# A Minibinder Against a DUF985 Domain-Containing Protein

An exposed strand offers a binder backbone hydrogen bonds, but water competes for every one, and the surrounding side chains must also be accommodated. This site on a bacterial DUF985 domain-containing protein posed that problem, with glutamines, tryptophans and charged groups spread over strands, loops and a neighbouring helix.

Target sequence: MTHPLIKKYNLEPHPEGGFYRQVFRSENKTTSYVHGASRPALTHIYFLLLKGQVSRFHRVLHDEVWNHYEGAPLQLFQIQKQQLWERRIGGDNNDYVEVVEAGNFQGAATMGDYSLVGCTVAPGFDFEDFSFIEELSMKEWIKVAHPDLTRFI

Starting binder sequence: QKVKVEDDSDDVKILSATAKGNIVVLEVEVSPSASLKDIEVTLEIELDGEIYEVEVTILKRPKGGRIIIVAIKLDPDENAAVPAAPVDN

The two are predicted to dock like this:
């Protein structure tokens, strides 16, 4: 029932989907280049996606780095200004890292039983900087352009 | 619905075009050397007999794939296009 990595790393459910644990939160502060508020200099988490789960489309207002650690390849989708593309990290192509630039919408799914990744956000993650897709026009765009991705909404 | 699209750029290729209502969805292939820069493209889109000229910026993807999906919302009242999903980004 519980995946071994959840217990091993004391992972908890994430609002976007999957499971996470914060590994590091800088006590050093910086000023957000987006909105001027104070944030940790960076944060880092373990993030685990299991078969059948998704990281729902969401945006973070600061740059985010995804590092593949273990398991099956991970599909990572990005949306910027109604343009969508996909990268796959981990697997035979030896691509281990993908960057999601500040403000892009992002979504992810494993291509197998599980994928364990690390996610770094700098300036550090805060839920005030996080949002799901709220706009009806954006949701309708996904349903029209990529109906197989509606489960990420 | 019937949709045809032509582009003015050697850096992009329209692989497919489909329409639902006034939204046209394009699958676009970007040449490998061009994917590192934004590409300004003028598209001529014919939708249901009406011709639209649309300027689109194909966004750079430094490590991304060469195939992207672009959605364009057409305004039949003005024979002009607006971005699909006109949201605050």
């Amino acid at each position: 029932m519980t995946h071994p990595l959840i217990k091993k790393y004391n992972l908890e459910p994430h609002p976007e989907g999957g499971f996470y644990r914060q590994v590091f939160r800088s006590e050093n502060k910086t000023t957000s280049y987006v909105h001027g508020a104070s944030r940790p200099a960076l944060t880092h988490i373990y993030f685990l996606l299991l078969k059948g789960q998704v990281s729902r489309f969401h945006r973070v207002l600061h740059d985010e780095v995804w590092n593949h650690y273990e398991g099956a390849p991970l599909q990572l989708f990005q949306i910027q200004k109604q343009q969508l593309w996909e990268r796959r990290i981990g697997g035979d192509n030896n691509d281990y890292v993908e960057v999601v630039e500040a403000g892009n919408f992002q979504g992810a799914a494993t291509m197998g039983d599980y994928s364990l990744v690390g996610c770094t956000v700098a300036p550090g993650f805060d839920f005030e900087d996080f949002s799901f897709i709220e706009e009806l026009s954006m949701k309708e765009w996904i349903k029209v352009a990529h109906p197989d991705l509606t489960r990420f909404i | 619905q019937k949709v045809k699209v032509e582009d003015d750029s050697d850096d992009v290729k329209i692989l497919s075009a489909t329409a639902k209502g006034n939204i046209v969805v394009l699958e676009v292939e970007v040449s490998p050397s061009a994917s590192l820069k934004d590409i300004e493209v003028t598209l001529e889109i014919e939708l249901d007999g009406e011709i639209y000229e649309v300027e689109v910026t194909i966004l750079k993807r430094p490590k991304g794939g060469r195939i992207i999906i672009v959605a364009i919302k057409l305004d039949p009242d003005e024979n002009a296009a607006v971005p699909a999903a006109p949201v605050d980004n």

All structures and binding effects described here were predicted by computation rather than measured.

In the 89-residue starting design, binder I69 paired its backbone with target L84, while binder L59 lay against target Q80, K81 and Q83. Binder R61 and A71 met target W85 and W141, respectively, and binder K20, I23 and V25 gathered around target V144. This design was the first running best.

## 1. V56N/A71V/A85S

Computed binding fell sharply with V56N/A71V/A85S. Binder A71 had rested against target W141, whereas binder V56 and A85 made only glancing contacts. The mutant could not be placed reliably, so the loss could not be traced to any one mutation.

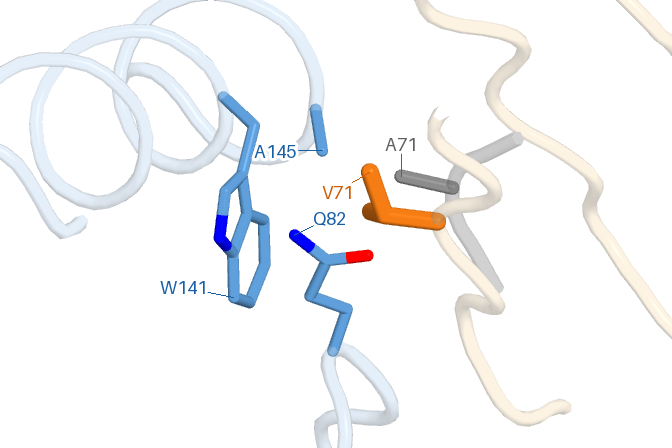
Binder A71V is shown with the old side chain in gray, the new one in orange and target Q82, W141 and A145 in blue. These views use one predicted model apiece and draw its polar contacts as dashes; the discussion ignores those that don't recur across predictions.

## 2. V25L/A71T/A84H

V25L/A71T/A84H scored about level with the running best and was not kept. Binder T71 added a hydrogen bond to target W141 and paired backbones with target Q82, while binder I69 reached target H146. Binder L25 kept target A145 but lost V144, and binder H84 found no steady partner. Gains and losses may have cancelled.

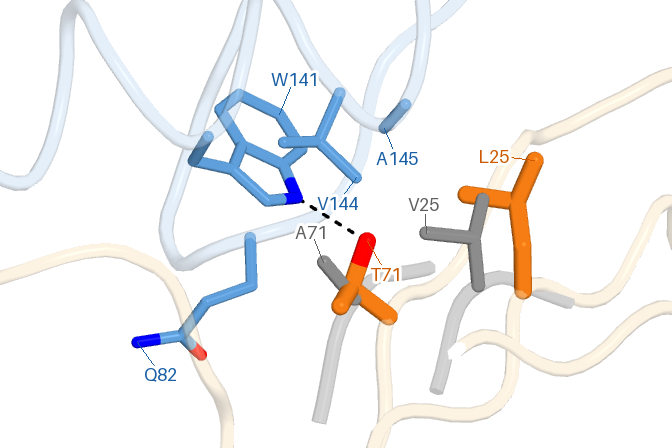
Binder A71T and V25L are shown with target Q82, W141, V144 and A145.

## 3. L59E

With L59E, computed binding went down. The binder's loop leucine had lain against target Q80, K81 and Q83, and no dependable pose emerged without it. Those polar residues have nonpolar methylene groups, which probably suited leucine better than a carboxylate that is costly to strip of water.

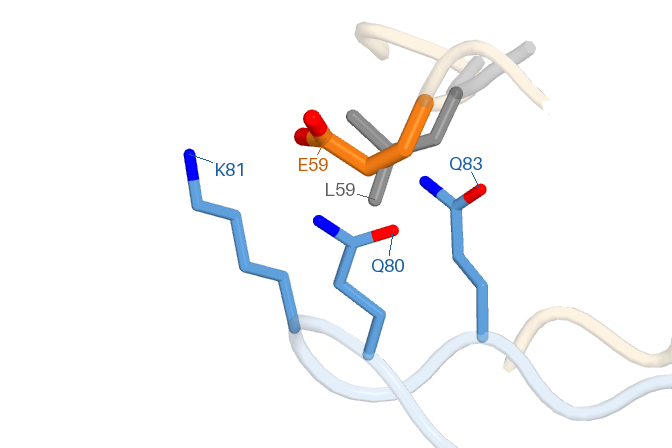
Binder L59E is shown with target Q80, K81 and Q83.

## 4. L59R

L59R scored far below the running best, again leaving the pose uncertain. Repulsion from target K81 may have added to the penalty, but losses with both charges suggested that this patch chiefly preferred a nonpolar partner.

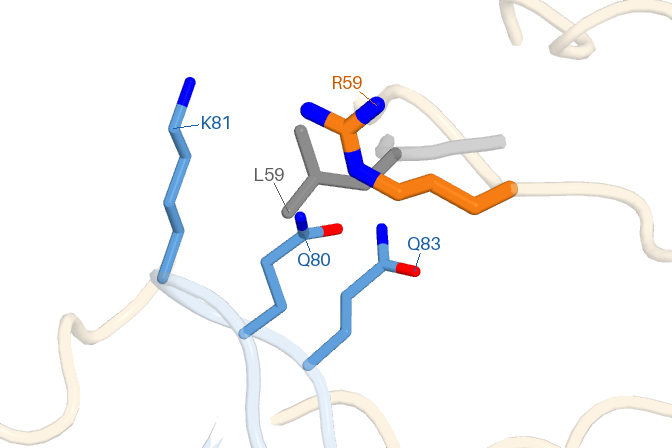
Binder L59R appears beside target Q80, K81 and Q83.

## 5. K20Y/V25K/I69M

K20Y/V25K/I69M lowered computed binding. On the binder's strands, K20 and V25 had touched the target helix at V144, and I69 had met target L84. A lysine facing nonpolar target V144 and A145 was a plausible liability, but no trustworthy pose or single mutant established this.

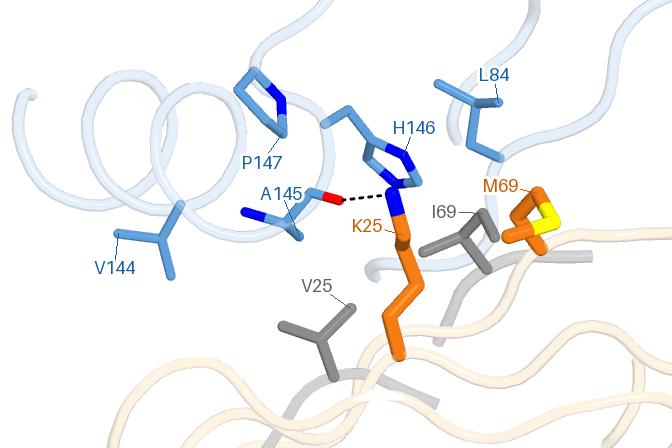
Binder I69M and V25K are shown with target L84, V144, A145, H146 and P147.

## 6. R61A/I68P/V70P

Computed binding dropped steeply for R61A/I68P/V70P, and its placement was unresolved. Binder R61 had contacted target W85, while binder I68 and V70 flanked the residue paired with target L84. Proline lacks an amide hydrogen and restricts the backbone, so two of them probably distorted the pairing strand.

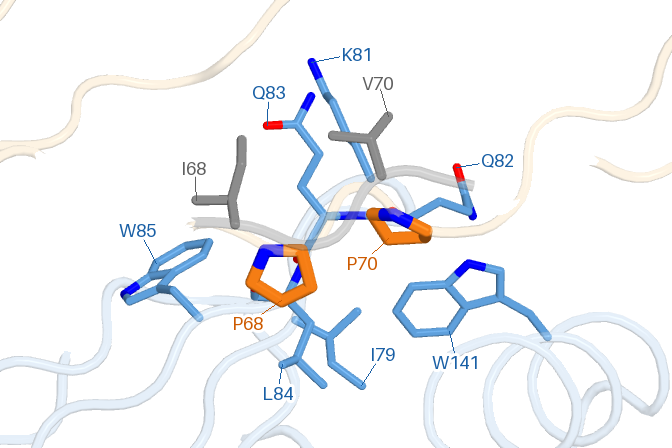
Binder V70P and I68P, laid onto the earlier design's pose, are shown with target residues including Q83, L84 and W85.

## 7. I69S

I69S left computed binding essentially unchanged. The binder's serine preserved the backbone pairing and contact with target L84 and added a hydrogen bond to target H146. That bond may have offset the lost nonpolar surface. The starting design remained the running best.

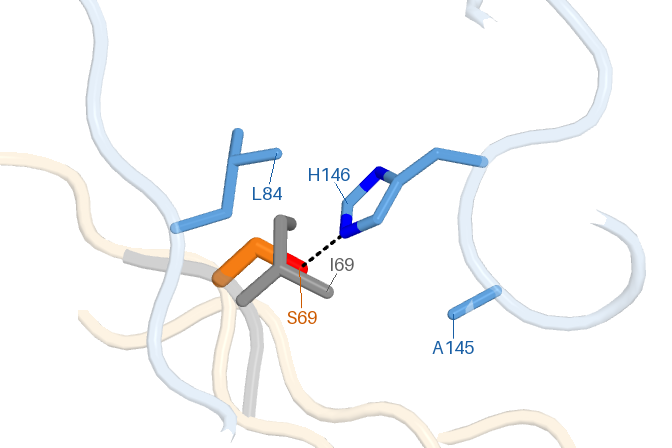
Binder I69S is shown with target L84, A145 and H146.

## 8. T57N

T57N scored on a par with the running best and was set aside. This binder strand position held target Q83 through its backbone both before and after, which may explain the tolerance. A new contact between binder I69 and target A145 brought no evident benefit.

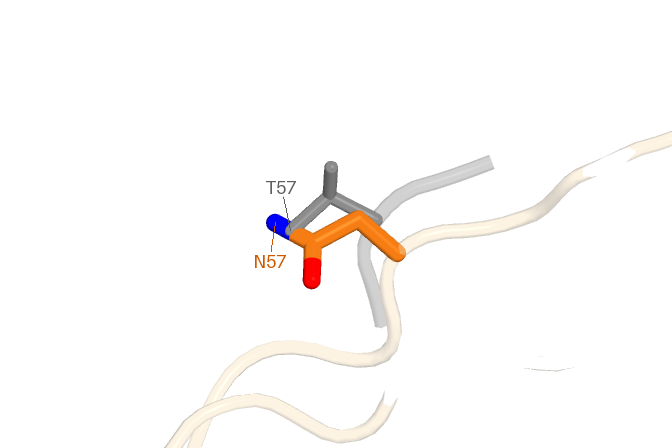
Binder T57N is shown with no target residue close enough to draw.

## 9. I67T

Computed binding went up with I67T, which became the running best. Binder I67, on the pairing strand, had only grazed target L84 and W85, and threonine grazed W85 alone. The pose shifted, but the local contacts did not explain the gain.

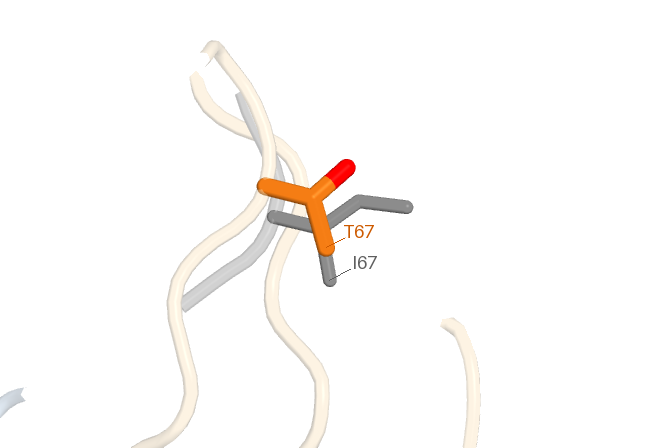
Binder I67T is shown with no target residue in drawing range.

## 10. I68A

I68A scored far below the new running best. Binder I68 had only brushed target Q83, L84 and W85, yet the mutant had no reliable pose. The isoleucine may have supported the binder's own fold, since branched nonpolar side chains generally stabilize sheets better than alanine.

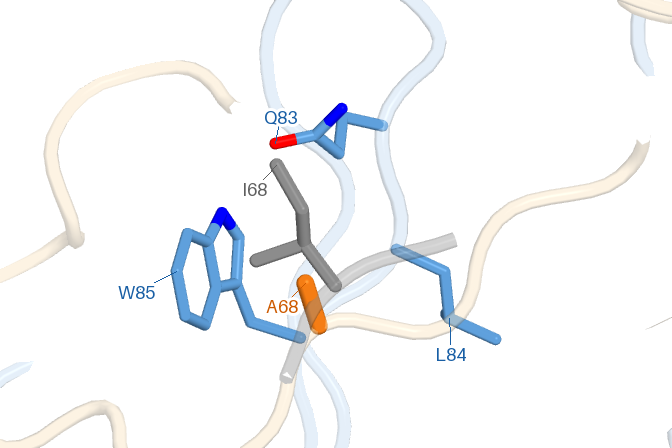
Binder I68A appears with target Q83, L84 and W85.

## 11. V56E/L59A/A71I

V56E/L59A/A71I sent computed binding down. Binder A59 kept its backbone hydrogen bond to target Q83 but lost leucine's packing with target Q80, K81 and Q83. Binder I71 spread beyond target W141 onto Q82 and A145, while binder E56 stayed peripheral. Losing the leucine plausibly outweighed the added contact, although the effects were not separated.

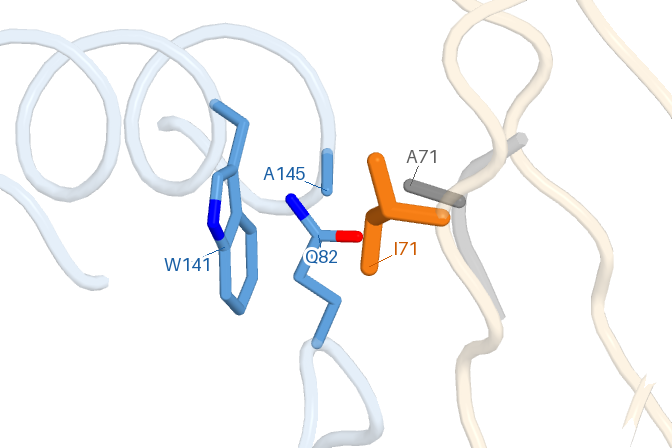
Binder A71I is shown with target Q82, W141 and A145.

## 12. R61Q

Computed binding held steady with R61Q, so the running best stood. The binder's loop glutamine stayed against target W85 and added a hydrogen bond to it. Nearby, binder K63 reached target E98, and the binder's G64 backbone bonded to target R87. Such polar contacts may only have repaid the cost of displacing water.

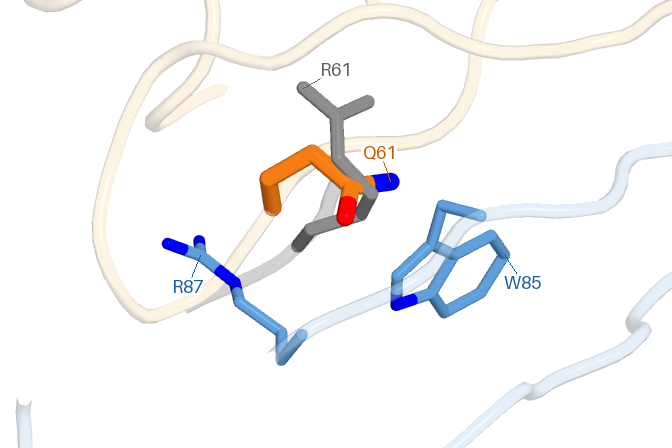
Binder R61Q is shown with target W85 and R87.

## 13. R66G

R66G made no appreciable difference to computed binding and was not adopted. Neither residue at this binder loop position engaged the target steadily. Binder K63 gained a salt bridge to target E98, and the binder's G65 backbone bonded to target R87. However, binder R61 now lay near that same arginine, a possible offsetting repulsion.

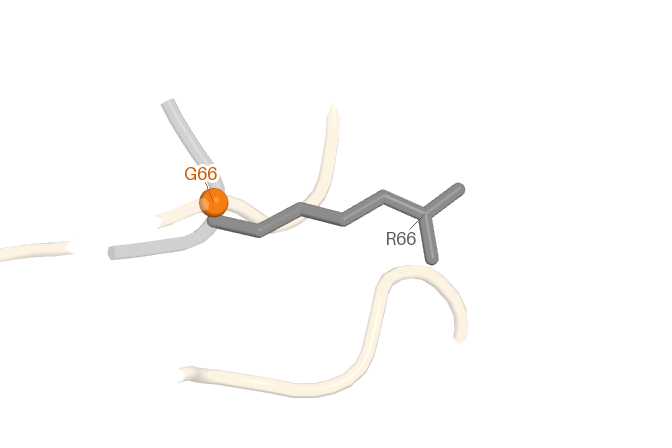
Binder R66G is shown with no target residue near enough to include.

## 14. R61Q/R66G/I69S

R61Q/R66G/I69S scored far above the running best and replaced it. In a shifted pose, binder Q61 hydrogen-bonded to target R87, binder S69 hydrogen-bonded to target H146, and binder K63 formed a salt bridge with target E98. Binder L59 exchanged target K81 for W85.

Each mutation had been neutral alone, although I69S was tested before I67T was present. One reading is that glycine let the loop approach target R87 while glutamine turned a repulsion there into a hydrogen bond. The serine's share remained unknown.

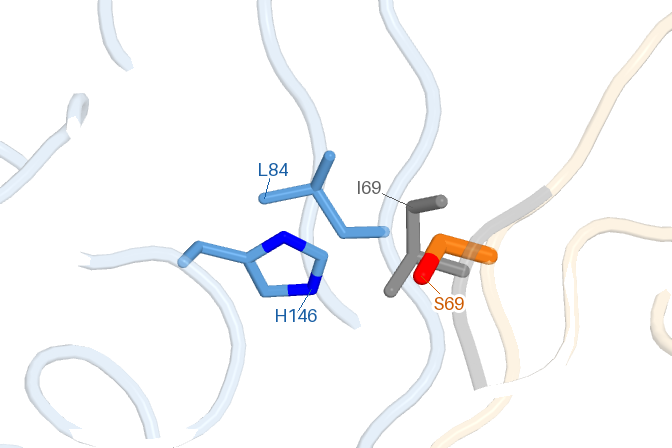
Binder I69S appears with target L84 and H146.

## 15. T57E/A71S/A85K

Computed binding rose with T57E/A71S/A85K, and all three mutations were carried forward. Binder S71 kept its backbone pairing with target Q82 and added a hydrogen bond to target W141, plausibly because a small hydroxyl fitted beside the indole. Binder E57 retained the backbone bond to target Q83, and binder K85 had no lasting contact.

Elsewhere, binder L59 regained target K81, binder Q61 bonded to target W85 and binder P62 met target E101, while binder K63 and I68 lost some packing. No single mutation could be credited.

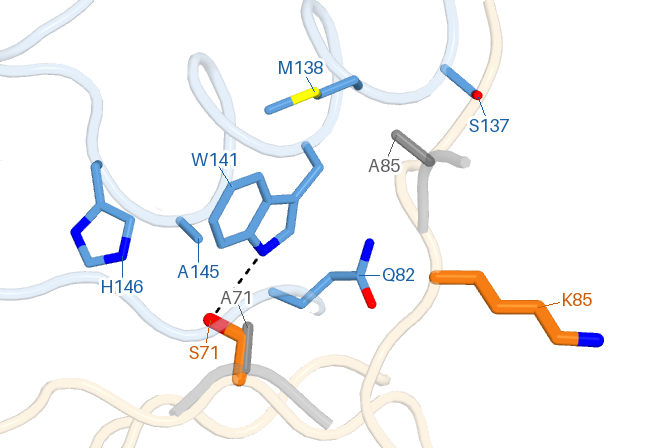
Binder A71S and A85K are shown with target Q82, S137, M138, W141, A145 and H146.

## 16. S71R/K85S/N89Y

S71R/K85S/N89Y scored far below the running best. Binder R71 gained contacts with target Q82 but lost the hydrogen bond to target W141. Binder S85 stayed unengaged, binder Y89 touched target S137, and binder E57 formed a salt bridge with target K81. Meanwhile, binder K20 and P62 released target V144 and E101, respectively. The bulky arginine may have unsettled the wider interface, though it was not tested alone.

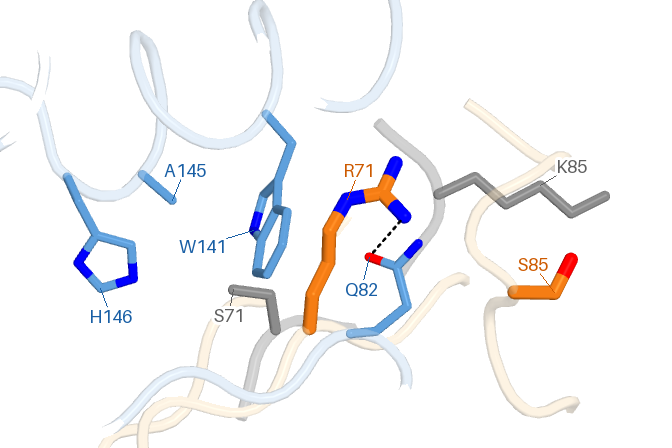
Binder S71R and K85S are shown with target Q82, W141, A145 and H146.

## What the target wanted

The best design was mutant 15, which carried T57E/R61Q/R66G/I67T/I69S/A71S/A85K. Its computed binding was far above that of the start, and its interface was confidently predicted.

Final binder sequence: QKVKVEDDSDDVKILSATAKGNIVVLEVEVSPSASLKDIEVTLEIELDGEIYEVEVEILKQPKGGGTISVSIKLDPDENAAVPAKPVDN

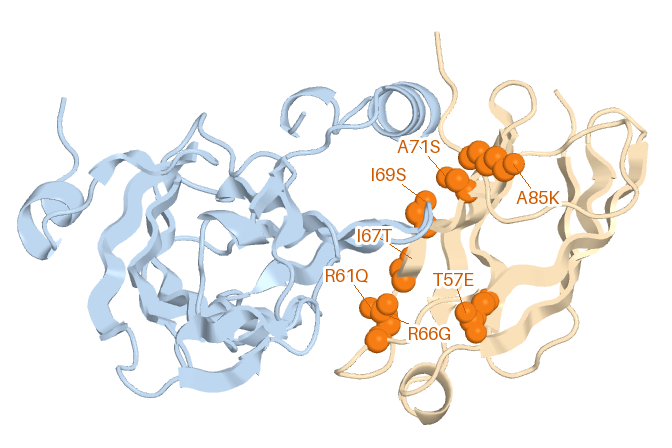
The final complex is shown with the target in pale blue, the binder in pale orange and side chains that differ from the start as orange spheres.

The predictions favored an intact binder strand, with positions 69 and 71 pairing backbones with target L84 and Q82. Serines there also offered hydrogen bonds to target H146 and W141. Nonpolar bulk was favored at binder L59 and I68, while binder K20 and V25 held the target helix at V144 and A145.

In the binder's loop, the favored combination placed neutral, polar Q61 against target W85 and R87, positive K60 near target E101, and positive K63 near target D95 and E98. Flexible binder G66 led into T67, whose backbone bonded to target R87.

The predictions disfavored charge at binder position 59 and alanine at 68. Less certainly, because other mutations accompanied them, they also disfavored prolines in the pairing strand, lysine at binder position 25 and large side chains at 71.